The target is the osmotically inducible protein OsmC from Spirochaetota.

Here is its sequence: MGSKTHIVAHYGVHSGKLVTDSGAAVALGHESGNFAPYELLLGGLSYCLFRTFEDIAQKMQLTYEGVDMHVDGEKREDKIATLEFCKVSLRAKGVVEQEKFKKAFDIATRYCSVYNTISKVATMSWEVQFV

And here is the minibinder we start from: NQEEENKRIEREAREAIAAARKRAREKAAELQAFINSEGGQDPEELKRKSDEFKEAQEDFEAAIVELEVFKFRLAKN

The predicted pose of the binder on its target:
Amino acid sequence: MGSKTHIVAHYGVHSGKLVTDSGAAVALGHESGNFAPYELLLGGLSYCLFRTFEDIAQKMQLTYEGVDMHVDGEKREDKIATLEFCKVSLRAKGVVEQEKFKKAFDIATRYCSVYNTISKVATMSWEVQFV
Amino acid sequence: NQEEENKRIEREAREAIAAARKRAREKAAELQAFINSEGGQDPEELKRKSDEFKEAQEDFEAAIVELEVFKFRLAKN
């Protein structure tokens, strides 16, 4: 069987809190500074993608100083506005082996479960800038 | 059926490894032939052929890593 994930969320009239079994917590609600629902979705995508990439980069002995991810989602113009396009734009810092980096990330997109989950409804794309 | 899909994915990954190995061997032979040529080893052409070989070797390594990741993810899940 595949792994299972569990979260608990608590909501009041204008407030919310997401908590994990490990005690990690994210404040939610309508107030400025809290995550919107799609920001949580795209944030989860970016983190899953990086975790997958990190594993692959280690296996390929690829070195880098850091990666910034900009994830842009665009909803359909339908009544039920599911995600139509999702683009991941990377800024990769301190990479000497640029083609190797691209190969590692391409593999990551094939094995990241969140990326592939979203790809069932959205057209996925990505690009990288080396800085 | 998931078992049949997993077999297909593994077969395609192994085919990709074989193709990448062949291309890496071809690029190695091309580079060696260029180096052995007495008529001129233009620095730009040498660099281009060296880069082509390096890229083919990286593709071969990436193909091997991809099969390893696939098998690891299956065993974990």

All the structures and outcomes that follow are computed predictions, and none has been tested by experiment.

We begin with E55D, on the binder's second helix, and this variant is predicted to bind more tightly than the starting design. The binder's Glu55 sits near a like charge, target Glu99. Aspartate, one carbon shorter, instead makes a salt bridge and a backbone hydrogen bond with target Lys103, so it probably trades repulsion for attraction. This variant becomes the reference, our best design so far, on which we build and against which we compare.

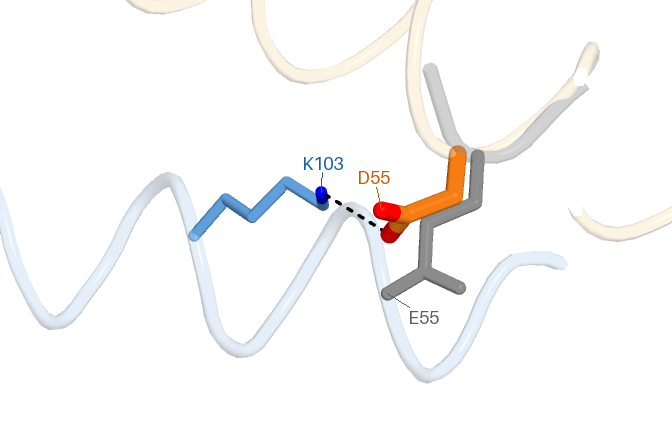
E55D beside target Lys103, with the old side chain in gray, the new one in orange and the target residue in blue. Only one of the repeated predictions is pictured each time, with dashes for its possible hydrogen bonds; the text counts only contacts that most of the models share.

One turn along the helix, D59G is predicted to bind far more weakly than the reference. The binder's Asp59 also forms a salt bridge with target Lys103, and with glycine there, the binder cannot be placed reliably on the target. Glycine removes the charge and tends to loosen a helix, and either effect could be responsible. We keep aspartate.

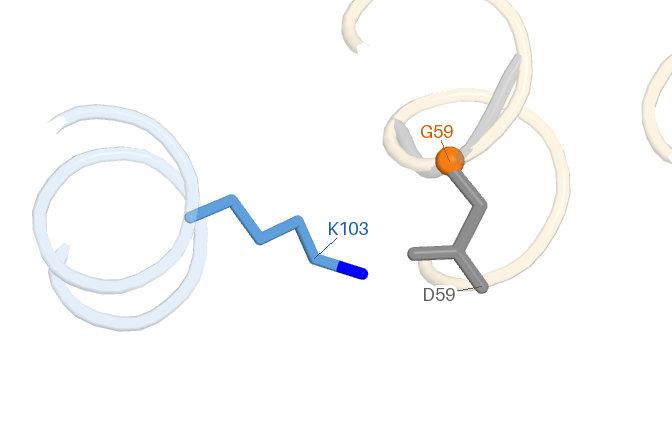
D59G laid onto the reference's pose, near target Lys103.

Now take V69L, which is predicted to bind more weakly. The binder's Val69, on the same helix, rests against target Tyr111. Leucine keeps that contact and reaches target Ile56 as well, but the neighbouring binder residue, Phe70, loses its hold on Tyr111. The extra bulk seems to disturb more than it adds, so valine stays.

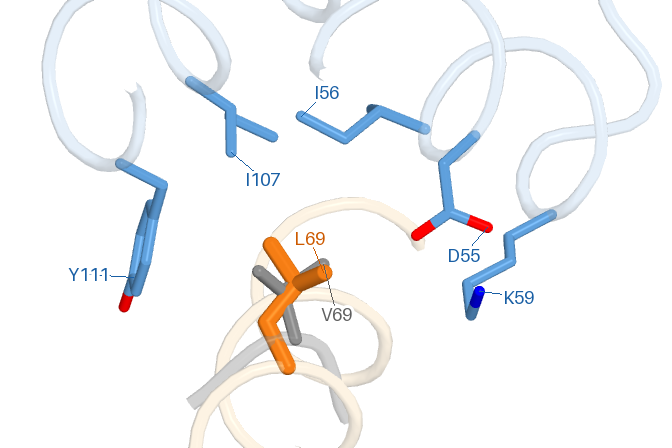
V69L among target Asp55, Ile56, Lys59, Ile107 and Tyr111.

With E68P, the design is predicted to bind much more weakly. The binder's Glu68 only grazes target Lys59, yet the proline variant has no dependable bound arrangement. The likely cause is the backbone: proline cannot donate a helical hydrogen bond and may kink the second helix. We set it aside.

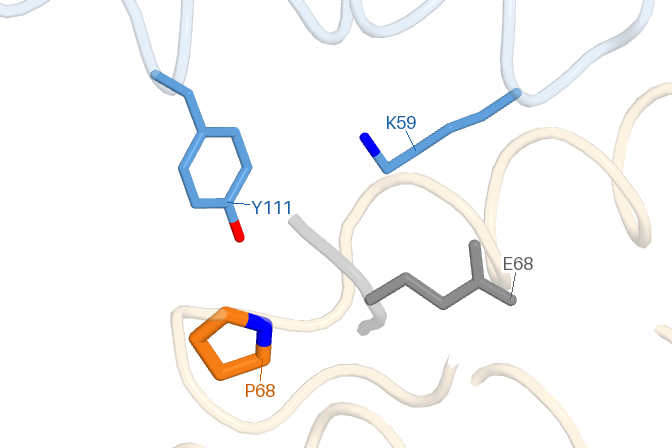
E68P superimposed on the reference's pose, with target Lys59 and Tyr111.

The variant F70N is predicted to bind more weakly. Both the binder's Phe70 and the asparagine replacing it lie against target Tyr111, so the contact itself survives. Presumably a small polar amide is a poorer partner for the tyrosine ring than another aromatic ring is. The reference keeps phenylalanine.

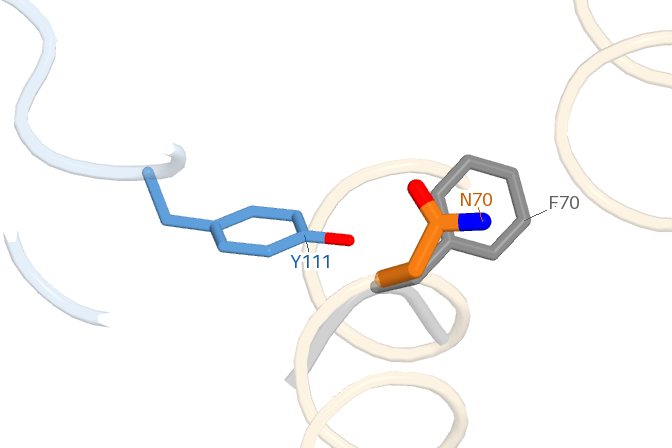
F70N next to target Tyr111.

Shortening another acid on the second helix, E61D, gives a variant predicted to bind more weakly. The binder's Glu61 leans on target Met60 and forms a salt bridge with target Lys100, whereas aspartate makes no lasting contact. Since the charge is unchanged, this looks like a matter of reach, and we retain glutamate.

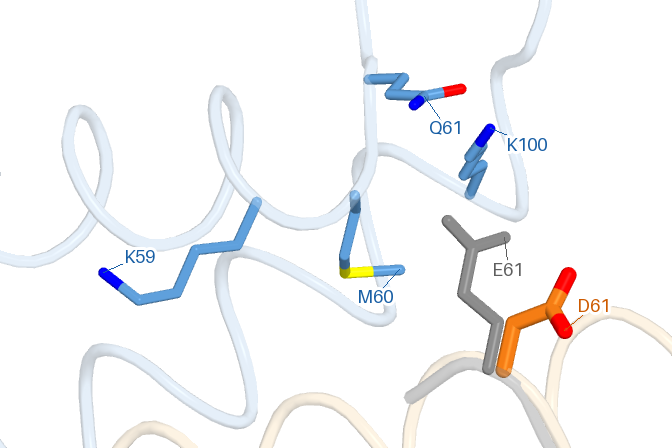
E61D with target Lys59, Met60, Gln61 and Lys100.

The same substitution a turn earlier, E58D, is predicted to bind far more tightly. Either acid lies against target Lys100 and Lys103, close to the like charge of target Glu97. The differences are nearby: binder Lys54 gains a salt bridge to Glu97, while binder Asp55 gives up its backbone hydrogen bond to Lys103. The new pairing may help, though it hardly explains so large a gain. This variant, E55D+E58D, is now the reference.

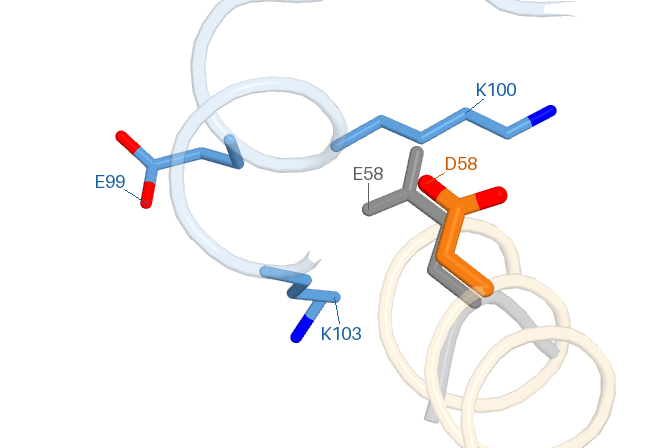
E58D alongside target Glu99, Lys100 and Lys103.

In the loop at the binder's C-terminus, N77G leaves predicted binding about the same. Asparagine brushes target Met1, Gly2 and Ser3, and glycine brushes just Met1 and Gly2. Such glancing contact between chain ends probably contributes little, and the mutation is not carried forward.

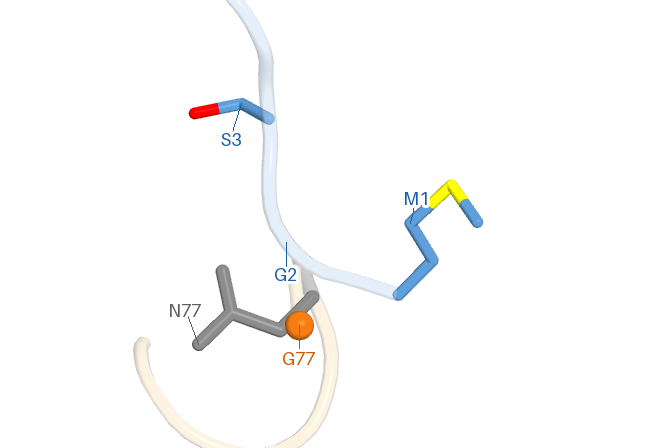
N77G near target Met1, Gly2 and Ser3.

Back on the second helix, E66V is predicted to bind more weakly. The binder's Glu66 nestles against target Ile107 and Tyr111, forms a salt bridge with target Arg110 and hydrogen bonds to the tyrosine. Valine preserves the packing but neither polar interaction, and binder Phe70 comes away from Tyr111. Packing alone appears insufficient here, so glutamate stays.

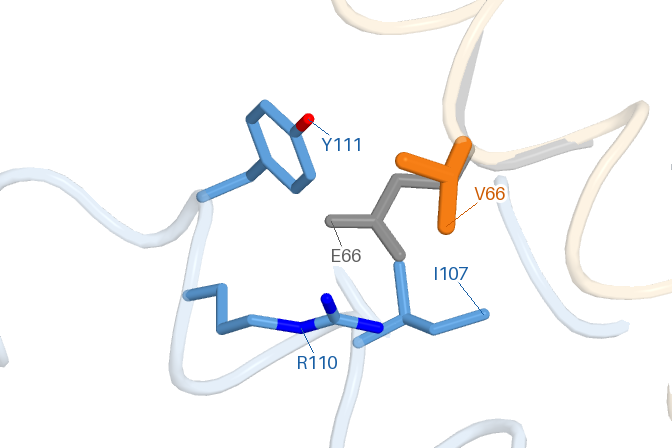
E66V facing target Ile107, Arg110 and Tyr111.

Next is E61A, and the design is predicted to bind more weakly. Alanine has neither the length nor the charge that lets the binder's Glu61 touch target Met60 and pair with target Lys100. Like aspartate, it holds no steady contact, which supports the idea that this position needs a long acid. The reference is unchanged.

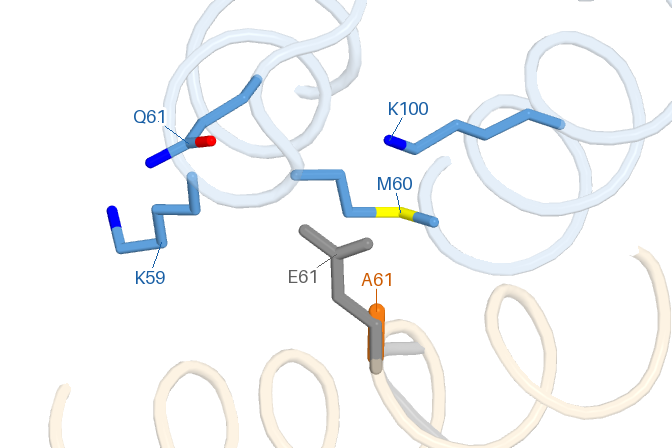
E61A with target Lys59, Met60, Gln61 and Lys100.

Toward the end of the second helix, F72E is predicted to bind more tightly. The binder's Phe72 has no consistent partner on the target, but glutamate forms a salt bridge with target Lys59. It also comes near the target's own Asp55, a repulsion that the new pairing apparently outweighs. We carry it forward, making the reference E55D+E58D+F72E.

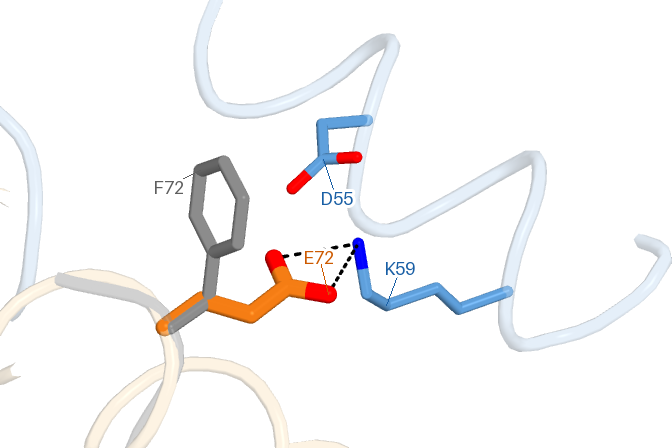
F72E beside target Asp55 and Lys59.

Moving to the binder's first helix, A13L gives a variant predicted to bind more tightly. Alanine makes no regular contact with the target, and leucine only skims target Tyr111. That is too little to explain the result, although leucine might extend the hydrophobic patch or steady the binder's fold. A13L joins the reference.

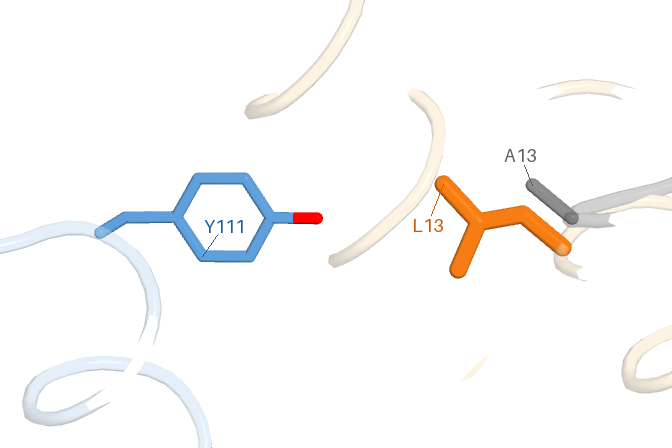
A13L and target Tyr111.

What about E66Q? This variant is predicted to bind more weakly. Glutamine has nearly the shape of the binder's Glu66 and still touches target Ile107, but the salt bridge to target Arg110 becomes a hydrogen bond, and the residue's contacts with target Tyr111 disappear. Binder Ala62 also parts from target Met60. Together with the valine result, this suggests that the carboxylate itself matters, and we keep it.

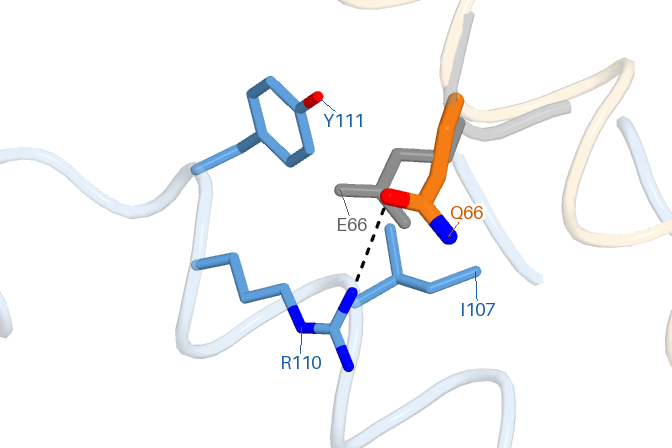
E66Q facing target Ile107, Arg110 and Tyr111.

The charge reversal E68K is predicted to bind about as tightly as the reference. The binder's Glu68 by now rests against target Lys59, and lysine lets that contact go at no evident cost. This side chain seems dispensable, which fits our reading that proline harmed the backbone. We stay with the reference.

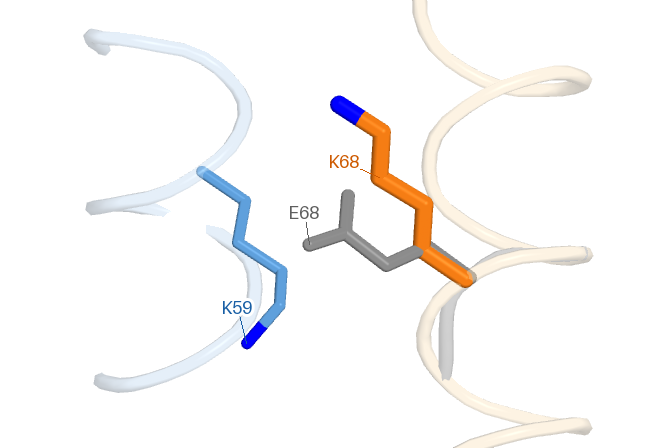
E68K next to target Lys59.

With V65E, the binder is predicted to bind more weakly. Its Val65 sits against target Lys59 and Met60. Glutamate does too, but brings a negative charge near target Asp55. Around it, binder Ala62 loses Met60, and binder Glu68 and Val69 lose Lys59, although Val69 picks up target Ile56. Repulsion and disturbed packing are both plausible causes, and valine stays.

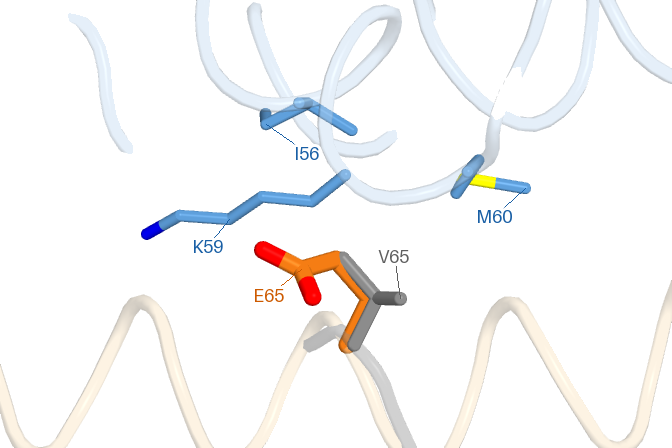
V65E among target Ile56, Lys59 and Met60.

A turn further on, V69K is predicted to bind far more weakly. In the reference, binder Val69 is tucked against target Lys59 and Tyr111, while with lysine no trustworthy complex emerges. We can only infer that a long, positive side chain is unwelcome beside a target lysine, in a spot where even leucine fares worse than valine. We discard it.

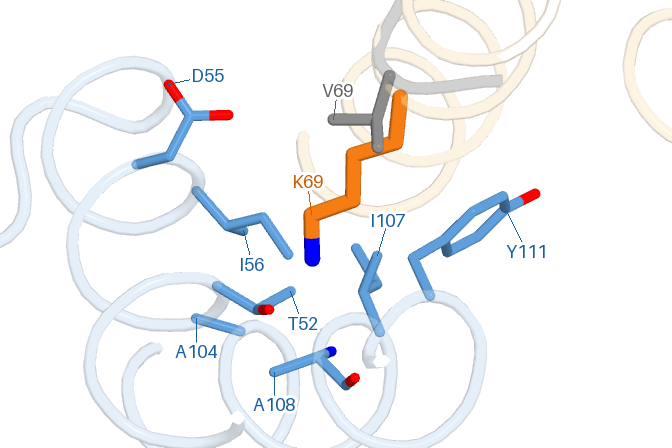
V69K laid onto the reference's pose, with target Thr52, Asp55, Ile56, Ala104, Ile107, Ala108 and Tyr111.

The variant E61W is predicted to bind much more weakly. Tryptophan spreads across target Met60, Gln61 and Lys100, but cannot make the salt bridge from binder Glu61 to Lys100. Aspartate and alanine lose that bridge too, at less cost, so the bulky ring may carry a penalty of its own. Touching more of the target need not help, and we keep glutamate.

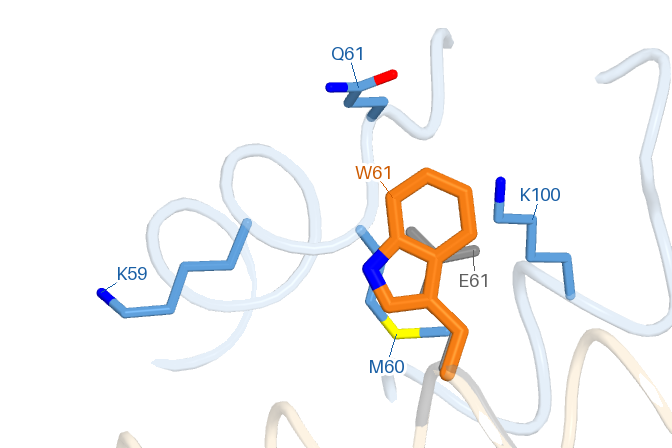
E61W with target Lys59, Met60, Gln61 and Lys100.

Adding a single carbon with V65I leaves predicted binding essentially unchanged. Isoleucine meets target Lys59 and Met60 as the binder's Val65 does, although binder Ala62 slips off Met60. Either branched hydrophobic residue seems to serve here, and the reference stays as it is.

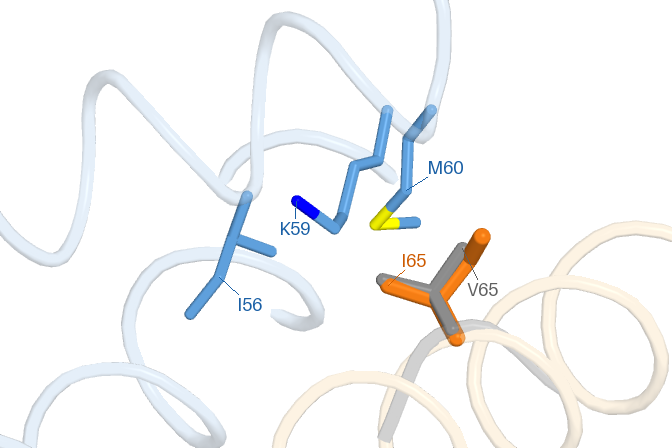
V65I among target Ile56, Lys59 and Met60.

We return to E66V, now on a reference that includes F72E+A13L, and it is predicted to bind far more weakly. Valine again lies against target Ile107 and Tyr111, this time with a backbone hydrogen bond to the tyrosine, but lacks glutamate's salt bridge to target Arg110. Binder Phe70 loses Tyr111, and binder Ala62 loses target Met60. The contacts do not clearly explain why the penalty is larger in this background. Glutamate stays.

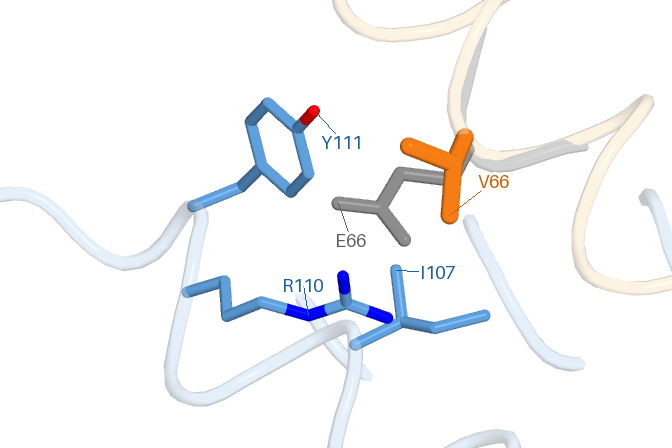
E66V in the updated background, with target Ile107, Arg110 and Tyr111.

The best design overall is therefore A13L+E55D+E58D+F72E, which is predicted to bind far more tightly than the start and has a confidently modelled interface.

Its sequence is: NQEEENKRIERELREAIAAARKRAREKAAELQAFINSEGGQDPEELKRKSDEFKDAQDDFEAAIVELEVFKERLAKN

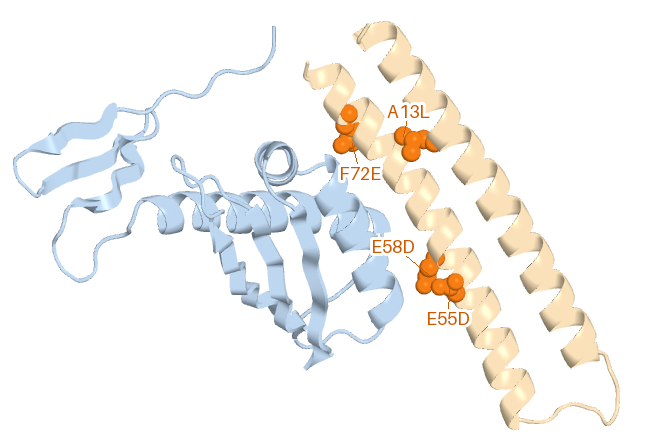
The whole final complex, with the target in pale blue, the binder in pale orange and the side chains that differ from the start as orange spheres.

So what does this target want from a binder? The predictions favor a helix that offers acids to the target's lysines and arginine, with the length of each acid suited to its place. Aspartate is preferred to glutamate at binder positions 55 and 58, which join binder Asp59 around target Lys103 and leave binder Lys54 paired with target Glu97. Glutamate is favored at binder positions 61, 66 and 72, where it reaches target Lys100, Arg110 and Lys59, respectively.

Among those charges, the predictions favor close hydrophobic packing: valine or isoleucine at binder position 65 against target Lys59 and Met60, and valine at 69 and phenylalanine at 70 against target Tyr111. Leucine at binder position 13 also helps, for less certain reasons, while position 68 tolerates lysine and position 77 glycine.

The changes to avoid in the binder, by the same predictions, are glycine at 59 or proline at 68 within the helix, a charge at 65, a longer side chain at 69 and a small polar one at 70. Nor should its Glu61 be shortened or swapped for a bulky ring, or its Glu66 stripped of charge.